An aspartate beside a glutamate makes an acidic corner on one loop of the target, an SRPBCC family protein from Psychrobacillus. Next to it lie strands bearing isoleucines, a methionine and a few charged residues. The binder is a nanobody, and both chains are numbered sequentially, without an antibody numbering scheme.

Target sequence: MKNDTEIVQIKKDLHVESSIDIVWNAWMNNNIVSQWFAPTAIIDPCIGGKYELYFIHGNLKQMNTKGCKIIDLVERQKLMFTWKAPDSFAEIINVEDNLTIIEITLEEIETNLTKINLIHSGFSKTEDWNEAFSWHDNAWTSVLSSLKSELEKGNGDLCCEPLEEKN

Starting nanobody: QVKLEESGGGLVQAGGSLRLSCAASGRNFSLYAMGWFRQTPGKERELVAAISPYGSKTHYADSVKGRFTISRDNAKSTVYLQMNSLKPEDTAVYYCAAESLMTGRTYWGPGTQVTVSS

This is the structural model for those sequences.
């Protein structure tokens, strides 16, 4: 594994055969988010607004990002929001003043071809964060594949388990 | 919690320029919207300029539009106010403010005096 920096972040990108407006709305519209990302979403599309995802159908208490906020928003270009990890990582990661941050940027390649870049940052270098990092790295691959499938074929897959209840 | 400290105030002639700085200490400066307020004796504190956490949105009071520019450097945890074409009516104590996007709580600096002589 190459490591040109000491900053720990997850980076993903993909191309989606959809217009930039449609891709943007897929991140910002809770009715669309619920088709590919999480069964329930509460999104207030302004800086300081909610960006809350609820990953267990019918359960609003567990495995969610309640309290997360949009911290930057540039229409059709950039969305940044705070993140909460699954409940199993919560004591380490979900510290109110030190939440991790998701950055989504969009680039219009062609009218109906959009590049999505995702950066998940704020992970500590210490060993107790390694499992959470690996889990999210794998989960984001599945989540972005779900987005692509939803926008290109209408086949989002909420069964992707980036977050689930653990006993 | 964030602690704020302003600098760069002073005496300047009308038409001149000053640059105010506000250094923030504490964690996660990038989760705060930042602003500059000013107050003259006997009047309410008024918003002068505000900037979103990553600088994508700014707001200015009508009285300073075109003359003042707010900016921030998140790597240095600092917000700035560039004040050009200063007028005697800009004379005030200028306060730096930080509002947490997570809690809505506002933190204030002690203020710095700006005096514009005619």
């Amino acid at each position: 594994m190459k490591n040109d920096t000491e900053i720990v972040q997850i980076k993903k990108d993909l191309h989606v055969e959809s217009s930039i407006d449609i891709v943007w709305n897929a991140w910002m519209n809770n009715n669309i988010v619920s088709q590919w990302f999480a069964p329930t979403a509460i999104i207030d599309p302004c800086i300081g607004g909610k960006y809350e995802l609820y990953f267990i159908h019918g359960n609003l208490k567990q495995m969610n990002t309640k309290g997360c906020k949009i911290i930057d928003l540039v229409e059709r270009q950039k969305l940044m929001f705070t993140w909460k990890a699954p409940d199993s990582f919560a004591e380490i990661i979900n510290v109110e003043d030190n939440l991790t941050i998701i950055e989504i940027t969009l680039e219009e390649i062609e009218t109906n071809l959009t590049k999505i870049n995702l950066i998940h940052s704020g992970f500590s270098k210490t060993e107790d964060w390694n499992e959470a990092f690996s889990w999210h790295d794998n989960a984001w691959t599945s989540v972005l594949s779900s987005l692509k499938s939803e926008l290109e074929k209408g086949n989002g897959d909420l069964c992707c388990e980036p977050l689930e209840e653990k006993n | 919690q964030v602690k704020l400290e302003e600098s760069g105030g002073g005496l300047v002639q009308a038409g001149g320029s000053l640059r105010l700085s506000c250094a923030a200490s504490g964690r996660n400066f990038s989760l705060y919207a930042m602003g500059w307020f000013r107050q003259t004796p006997g009047k309410e504190r008024e918003l002068v300029a505000a900037i979103s956490p990553y600088g994508s949105k700014t707001h200015y009071a009508d009285s300073v539009k075109g003359r003042f520019t707010i900016s921030r450097d998140n790597a240095k945890s600092t917000v700035y106010l560039q004040m050009n074409s200063l007028k005697p009516e800009d004379t005030a104590v200028y306060y730096c403010a930080a509002e947490s996007l997570m809690t809505g709580r506002t933190y204030w600096g002690p203020g710095t005096q700006v005096t514009v002589s005619s």

Every structure and every effect of a mutation described here comes from computational prediction, not measurement. Each mutant is compared with the reference, the best design up to that point, which at first is the starting nanobody.

Q: The binder's Ser56, in CDR2, hydrogen-bonds to Asp72 on a target strand. Can S56N be made without losing predicted binding?

A: No, predicted binding drops sharply, and the reference stays. The mutant cannot be placed reliably on the target. Asparagine can also donate a hydrogen bond, so its extra length or different geometry may be the problem.

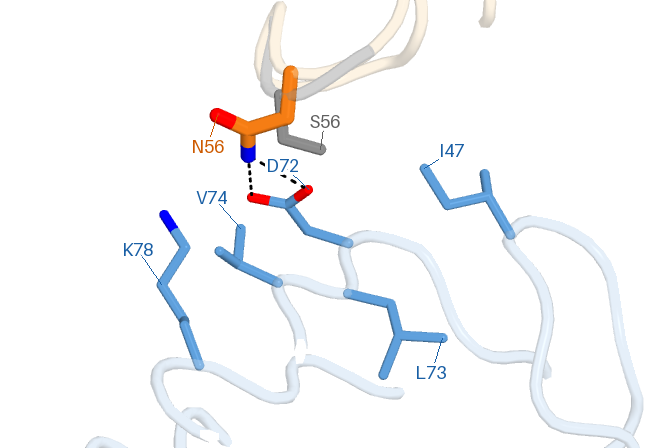
S56N near Asp72, Leu73 and Val74, with the old side chain gray, the new one orange and target residues blue. Only one of the repeated predictions is pictured each time, with dashes for its possible hydrogen bonds; the text counts only contacts that most of the models share.

Q: Tyr54, also in CDR2, lies against the target's Ile71, Asp72 and Met80. Will Y54F let the binder engage more strongly in the model?

A: No, about as strongly, so the mutation is not kept. Phenylalanine touches the same residues, suggesting that the ring does the work and the hydroxyl adds little.

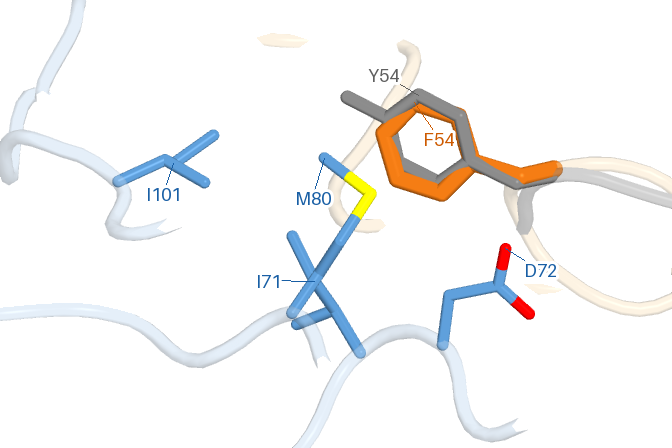
Y54F with the target's Ile71, Asp72 and Met80.

Q: In CDR1, Asn28 hydrogen-bonds to the backbone of the target's Asp97, the loop aspartate. Does N28Y make a better or a worse predicted binder?

A: A worse one, and it is set aside. No dependable pose emerges. A large ring probably cannot reproduce the short amide's bond to the backbone.

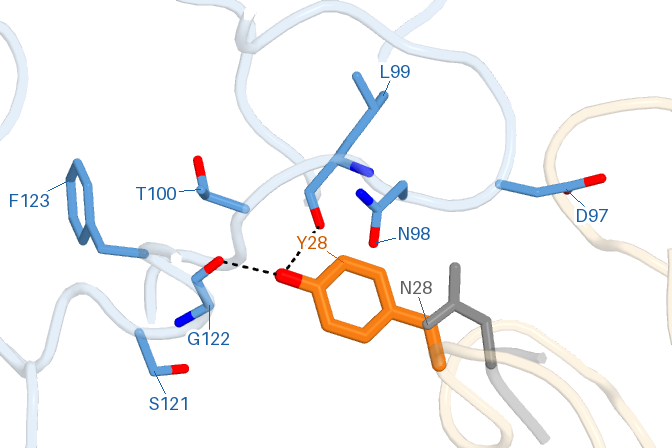
N28Y beside the target's Asp97, Asn98 and Leu99.

Q: Met102, in CDR3, rests on the target's Lys69 and Thr82. Does M102E tighten or loosen the modelled complex?

A: It tightens the complex, and this mutant becomes the reference. Glu102 lies against the target's Glu96 and hydrogen-bonds to the backbone of Asp97. In CDR1, Asn28 gains contact with the target's Asn98, including a bond to its backbone, and Leu31 reaches the target's Ile101. Charge alone would argue against a glutamate beside this acidic pair, but the new bonds and packing apparently outweigh the repulsion.

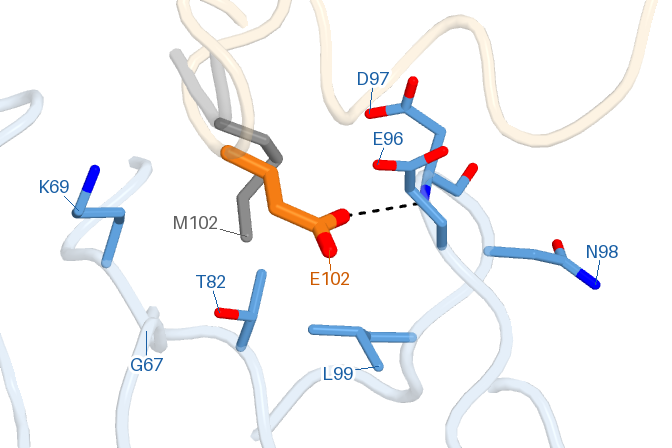
M102E among the target's Lys69, Thr82, Glu96 and Asp97.

Q: The binder's Glu102 now bonds to the target loop, close to the like charges of Glu96 and Asp97. How does E102W affect the predicted favourability of binding?

A: It goes down steeply, so Glu102 stays. The model finds no convincing placement. Tryptophan removes the repulsion, but probably forfeits the backbone bond and may be too bulky.

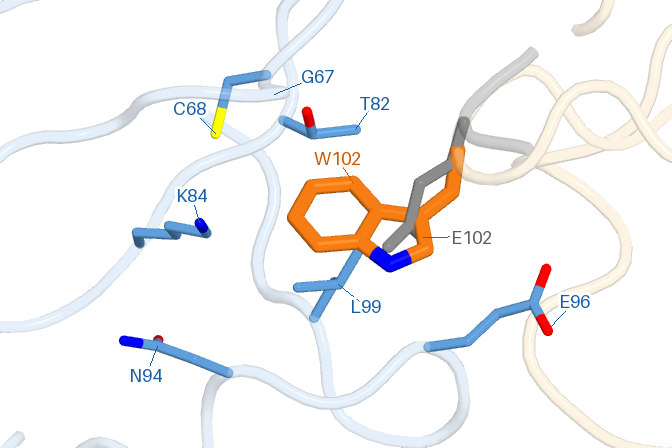
E102W with the target's Thr82, Glu96 and Leu99.

Q: In CDR1, Arg27 touches the target's Asn98 and sits near its like-charged Lys2, while Ser30 only grazes Ile71 and Ile101. Tyr54 covers the target's Ile71, Asp72 and Met80. Which way does predicted binding move with R27M, S30N and Y54F together?

A: Upward, and all three mutations enter the reference. Met27 makes no lasting target contact, while Asn30 and Phe54 touch what their predecessors did. The binder's Tyr32 gains a hydrogen bond to Asp97, though Asn28 loses its bond to the Asn98 backbone and Pro53 eases off Ile71. Relief of the repulsion with Lys2 is plausible, but neither CDR1 mutation is tested alone.

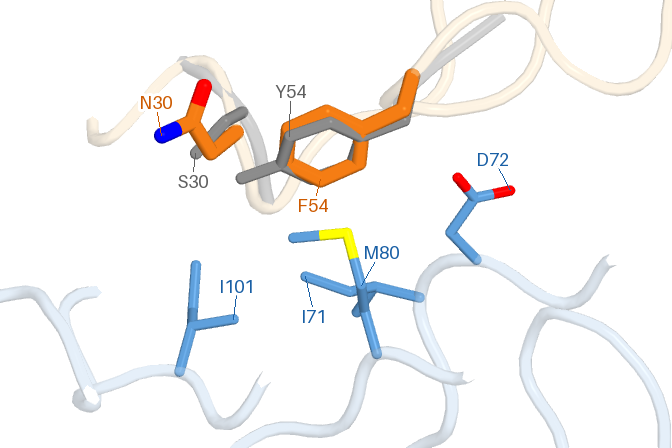
Y54F and S30N near the target's Ile71, Asp72, Met80 and Ile101.

Q: Tyr32, in CDR1, leans on the target's Asp97 and hydrogen-bonds to it. Can Y32K be made without losing predicted binding?

A: Yes, binding should improve, and this is the new reference. Lys32 forms a salt bridge with Asp97, and the binder's Asn28 settles against that residue, bonding to its backbone and through its own backbone. The binder's Asn28 and Leu31 give up contacts with Asn98, and its Ser100 loses a bond to Asp97. A positive charge likely suits this acidic loop better than a neutral hydroxyl does.

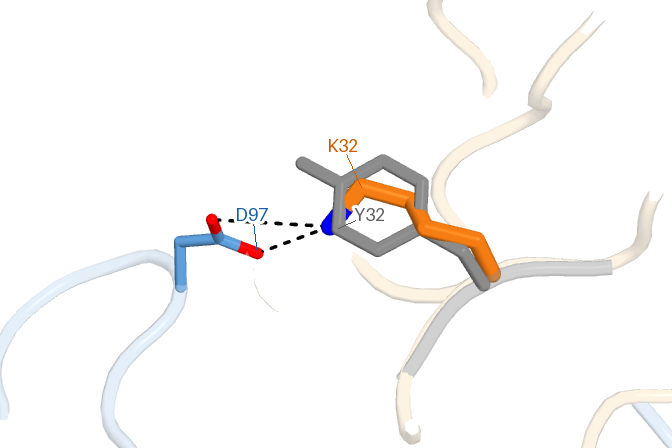
Y32K with the target's Asp97.

Q: Leu101, in CDR3, nestles against the target's Gly48 and Ile71, and its backbone hydrogen-bonds to Lys69. Will L101E let the binder engage more strongly in the model?

A: No, far less strongly, and the leucine is retained. The mutant has no trustworthy pose. Pressing a carboxylate against this nonpolar surface would probably strip away water without supplying a partner for the charge.

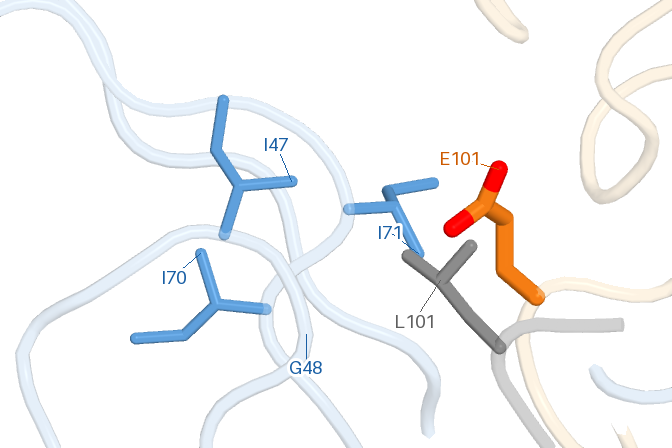
L101E near the target's Ile47, Gly48 and Ile71.

Q: The binder's Leu31 touches the target's Ile71, Asp97 and Ile101, and its Pro53 brushes Ile47 and Ile71. Its Glu102 meets Glu96, Leu99 and the Asp97 backbone. Do L31G, P53F and E102R make a better or a worse predicted binder?

A: A much worse one, with no reliable pose, and none is kept. Arginine looks attractive beside an acidic loop, but its effect cannot be separated from the loss of leucine's packing or the replacement of a rigid proline.

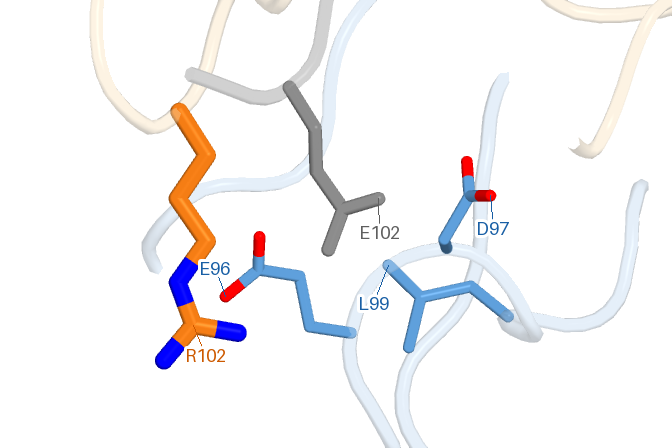
E102R, overlaid on the reference's pose, with the target's Glu96, Asp97 and Leu99.

Q: Thr103, in CDR3, sits against the target's Glu96. Does T103W tighten or loosen the modelled complex?

A: It loosens the complex, so Thr103 stays. Tryptophan spreads over the target's Asn94, Val95, Glu96 and Leu99, and the binder's Pro53, Phe54 and Ser100 also gain contacts. However, its Leu31 leaves Ile71, Ser52 leaves Ile47 and Leu101 leaves Gly48. The ring seems to shift the binder at the expense of its nonpolar packing.

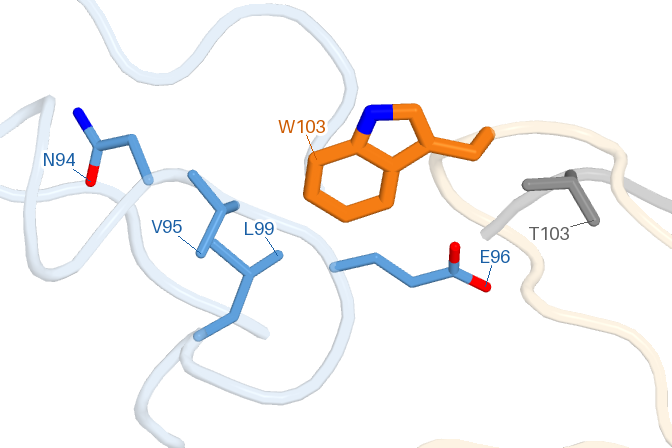
T103W against the target's Asn94, Val95, Glu96 and Leu99.

Q: The binder's Glu102 contacts the target's Glu96 and Leu99 and bonds to the Asp97 backbone. How does E102F affect the predicted favourability of binding?

A: It falls a long way, and the reference stands. Phenylalanine touches the target's Lys69, Thr82, Glu96 and Leu99 but makes no bond to Asp97. The binder's Ser100 gains a bond to Glu96, while its Leu31 loses Asp97 and its Leu101 loses both Gly48 and the bond to Lys69. As with tryptophan, a ring seems a poor substitute for the hydrogen-bonding carboxylate, and here it also unsettles its neighbour.

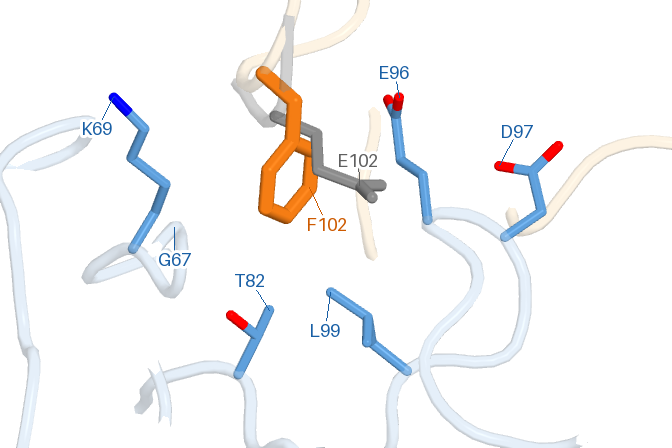
E102F with the target's Lys69, Thr82, Glu96 and Leu99.

Q: The binder's Asn28 holds the target's Asp97, its Ser52 in CDR2 touches Ile47, and its Thr103 touches Glu96. Which way does predicted binding move with N28V, S52Q and T103Y?

A: Sharply downward, and the mutant is dropped. Its placement is uncertain. Valine cannot make asparagine's side-chain bond, and the other mutations add bulk, but their separate effects are unknown.

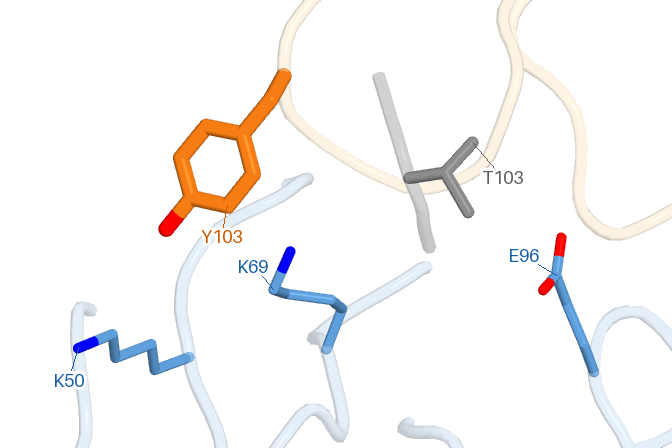
T103Y, overlaid on the reference's pose, near the target's Lys50, Lys69 and Glu96.

Q: The binder's Asn30 skims the target's Ile71 and Ile101, its Ser56 bonds to Asp72, and its Glu102 bonds to the Asp97 backbone. Can N30D, S56G and E102F be combined without losing predicted binding?

A: No, binding likely drops greatly, and none is carried forward. No credible pose is found. E102F is very damaging alone and could suffice, although glycine also removes the hydroxyl that bonds to Asp72.

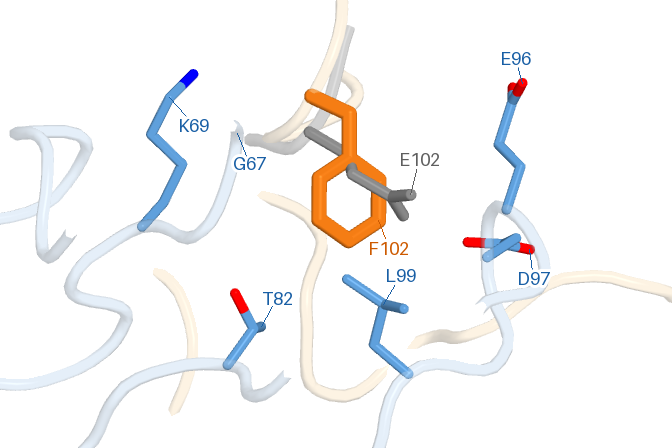
E102F, overlaid on the reference's pose, among the target's Lys69, Thr82, Glu96 and Asp97.

Q: In CDR1, Asn28 bonds to the target's Asp97, Asn30 lightly touches Ile71 and Ile101, and Leu31 meets all of these. Will N28F, N30K and L31F let the binder engage more strongly in the model?

A: No, much less strongly, so the reference is unchanged. Phe28 lies on the target's Asp97 and Asn98, Lys30 on Ile101, and Phe31 across Ile71, Asp97, Asn98, Leu99 and Ile101. The binder's Ser100 gains a bond to Asp97, but those from position 28 disappear. Broader packing may not compensate for them, though no single mutation can be blamed.

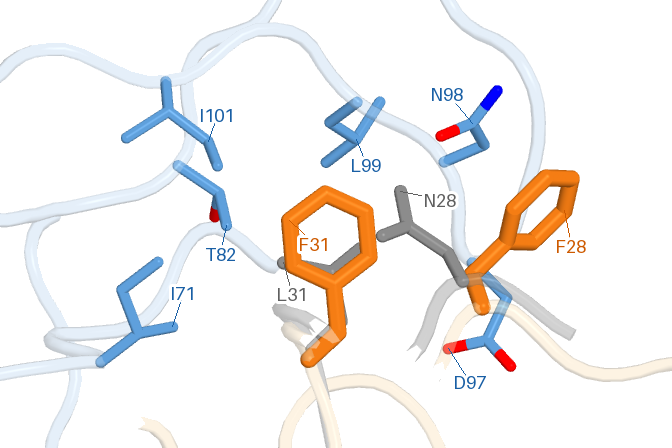
L31F and N28F with the target's Ile71, Asp97, Asn98 and Ile101.

Q: The binder's Asn28 and Lys32 both grip the target's Asp97, and its Ser56 bonds to Asp72. Do N28R, K32S and S56V make a better or a worse predicted binder?

A: A far worse one, which is discarded. The model cannot settle on a pose. The side chains that bond to both aspartates are replaced at once, and any of these changes could contribute.

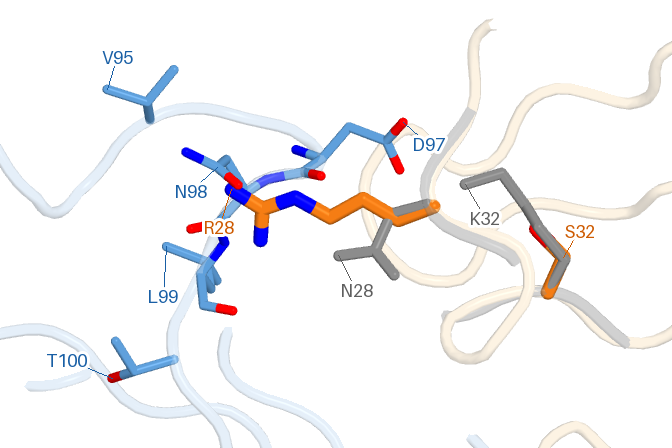
N28R and K32S, overlaid on the reference's pose, near the target's Asp97 and Asn98.

Q: The binder's Leu31 lies against the target's Ile71, Asp97 and Ile101. Does L31N tighten or loosen the modelled complex?

A: Neither; it is about as tight, and Leu31 is kept. Asn31 hydrogen-bonds to Asp97, including its backbone. The binder's Ser100 and Glu102 gain contacts with Asp97, its Asn28 shifts partly toward Asn98, and its Thr103 leaves Glu96. New polar bonds appear to balance the lost packing.

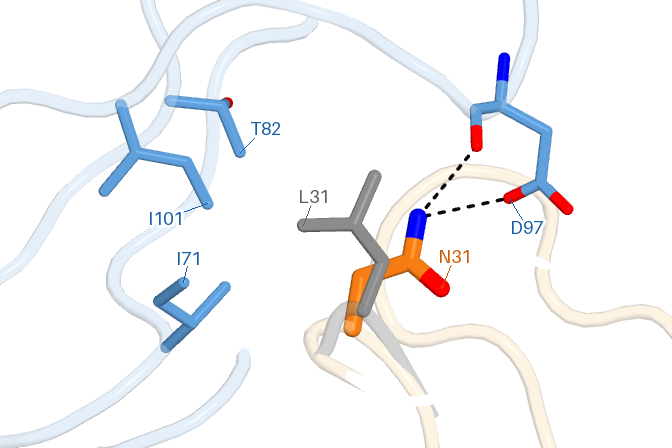
L31N with the target's Ile71, Asp97 and Ile101.

Q: The binder's Phe54 covers the target's Ile71, Asp72 and Met80. How does restoring tyrosine, F54Y, affect the predicted favourability of binding?

A: It is essentially unaffected, and Phe54 remains. The contacts are the same. This suggests that the earlier gain from R27M, S30N and Y54F came from one or both CDR1 mutations.

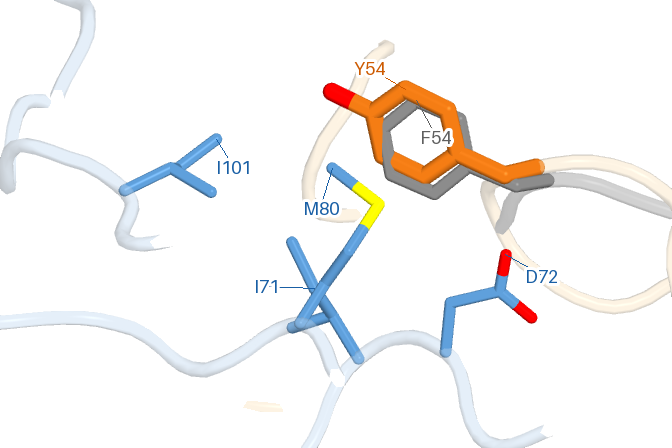
F54Y against the target's Ile71, Asp72 and Met80.

Q: Pro53, in CDR2, makes only glancing contact with the target's Ile47 and Ile71. Which way does predicted binding move with P53G?

A: Steeply downward, with no dependable pose, so proline stays. Such light contacts do not explain the loss. Proline may hold CDR2 in a shape that presents Phe54 and Ser56, which flexible glycine would not.

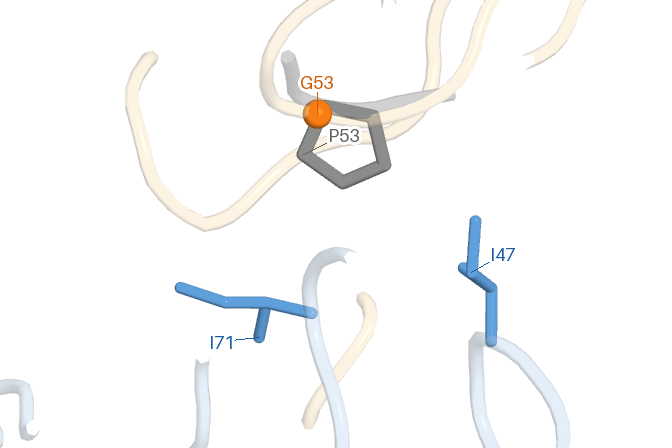
P53G beside the target's Ile47 and Ile71.

The best design overall carries R27M, S30N, Y32K, Y54F and M102E. Its interface is modelled with confidence, and it is predicted to bind far better than the starting nanobody.

Final nanobody: QVKLEESGGGLVQAGGSLRLSCAASGMNFNLKAMGWFRQTPGKERELVAAISPFGSKTHYADSVKGRFTISRDNAKSTVYLQMNSLKPEDTAVYYCAAESLETGRTYWGPGTQVTVSS

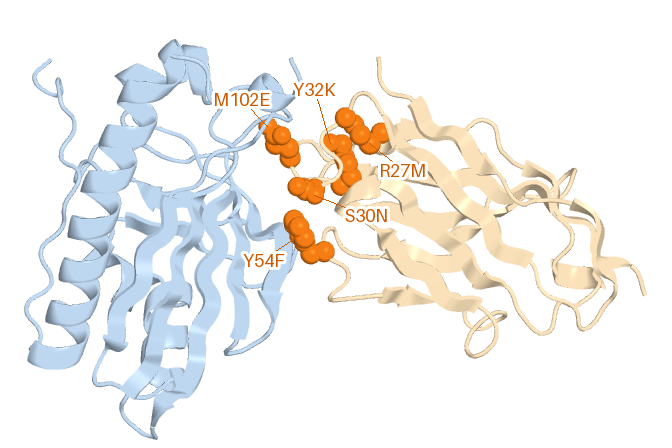
The final complex, with the target pale blue, the binder pale orange and the side chains that differ from the start as orange spheres.

On the target's acidic loop, the predictions favor a polar grip around Asp97. The binder supplies lysine at 32 for a salt bridge, with asparagine at 28 and glutamate at 102 for bonds to the loop's backbone. The glutamate is favored despite the negative charges nearby.

Around the target's Ile71, they favor nonpolar packing from leucine at binder position 101 and a ring at 54, either phenylalanine or tyrosine. Binder position 31 lies between the two regions and accepts leucine or asparagine. CDR2 does best with serine at 56 facing the target's Asp72 and with proline at 53, while its Ser52 and Lys57 rest on Ile47.

The predictions disfavor aromatic bulk at binder positions 28, 102 and 103, a negative charge at 101, asparagine at 56 and glycine at 53. Touching more of this target brings no predicted benefit in the mutants where it costs existing hydrogen bonds or packing.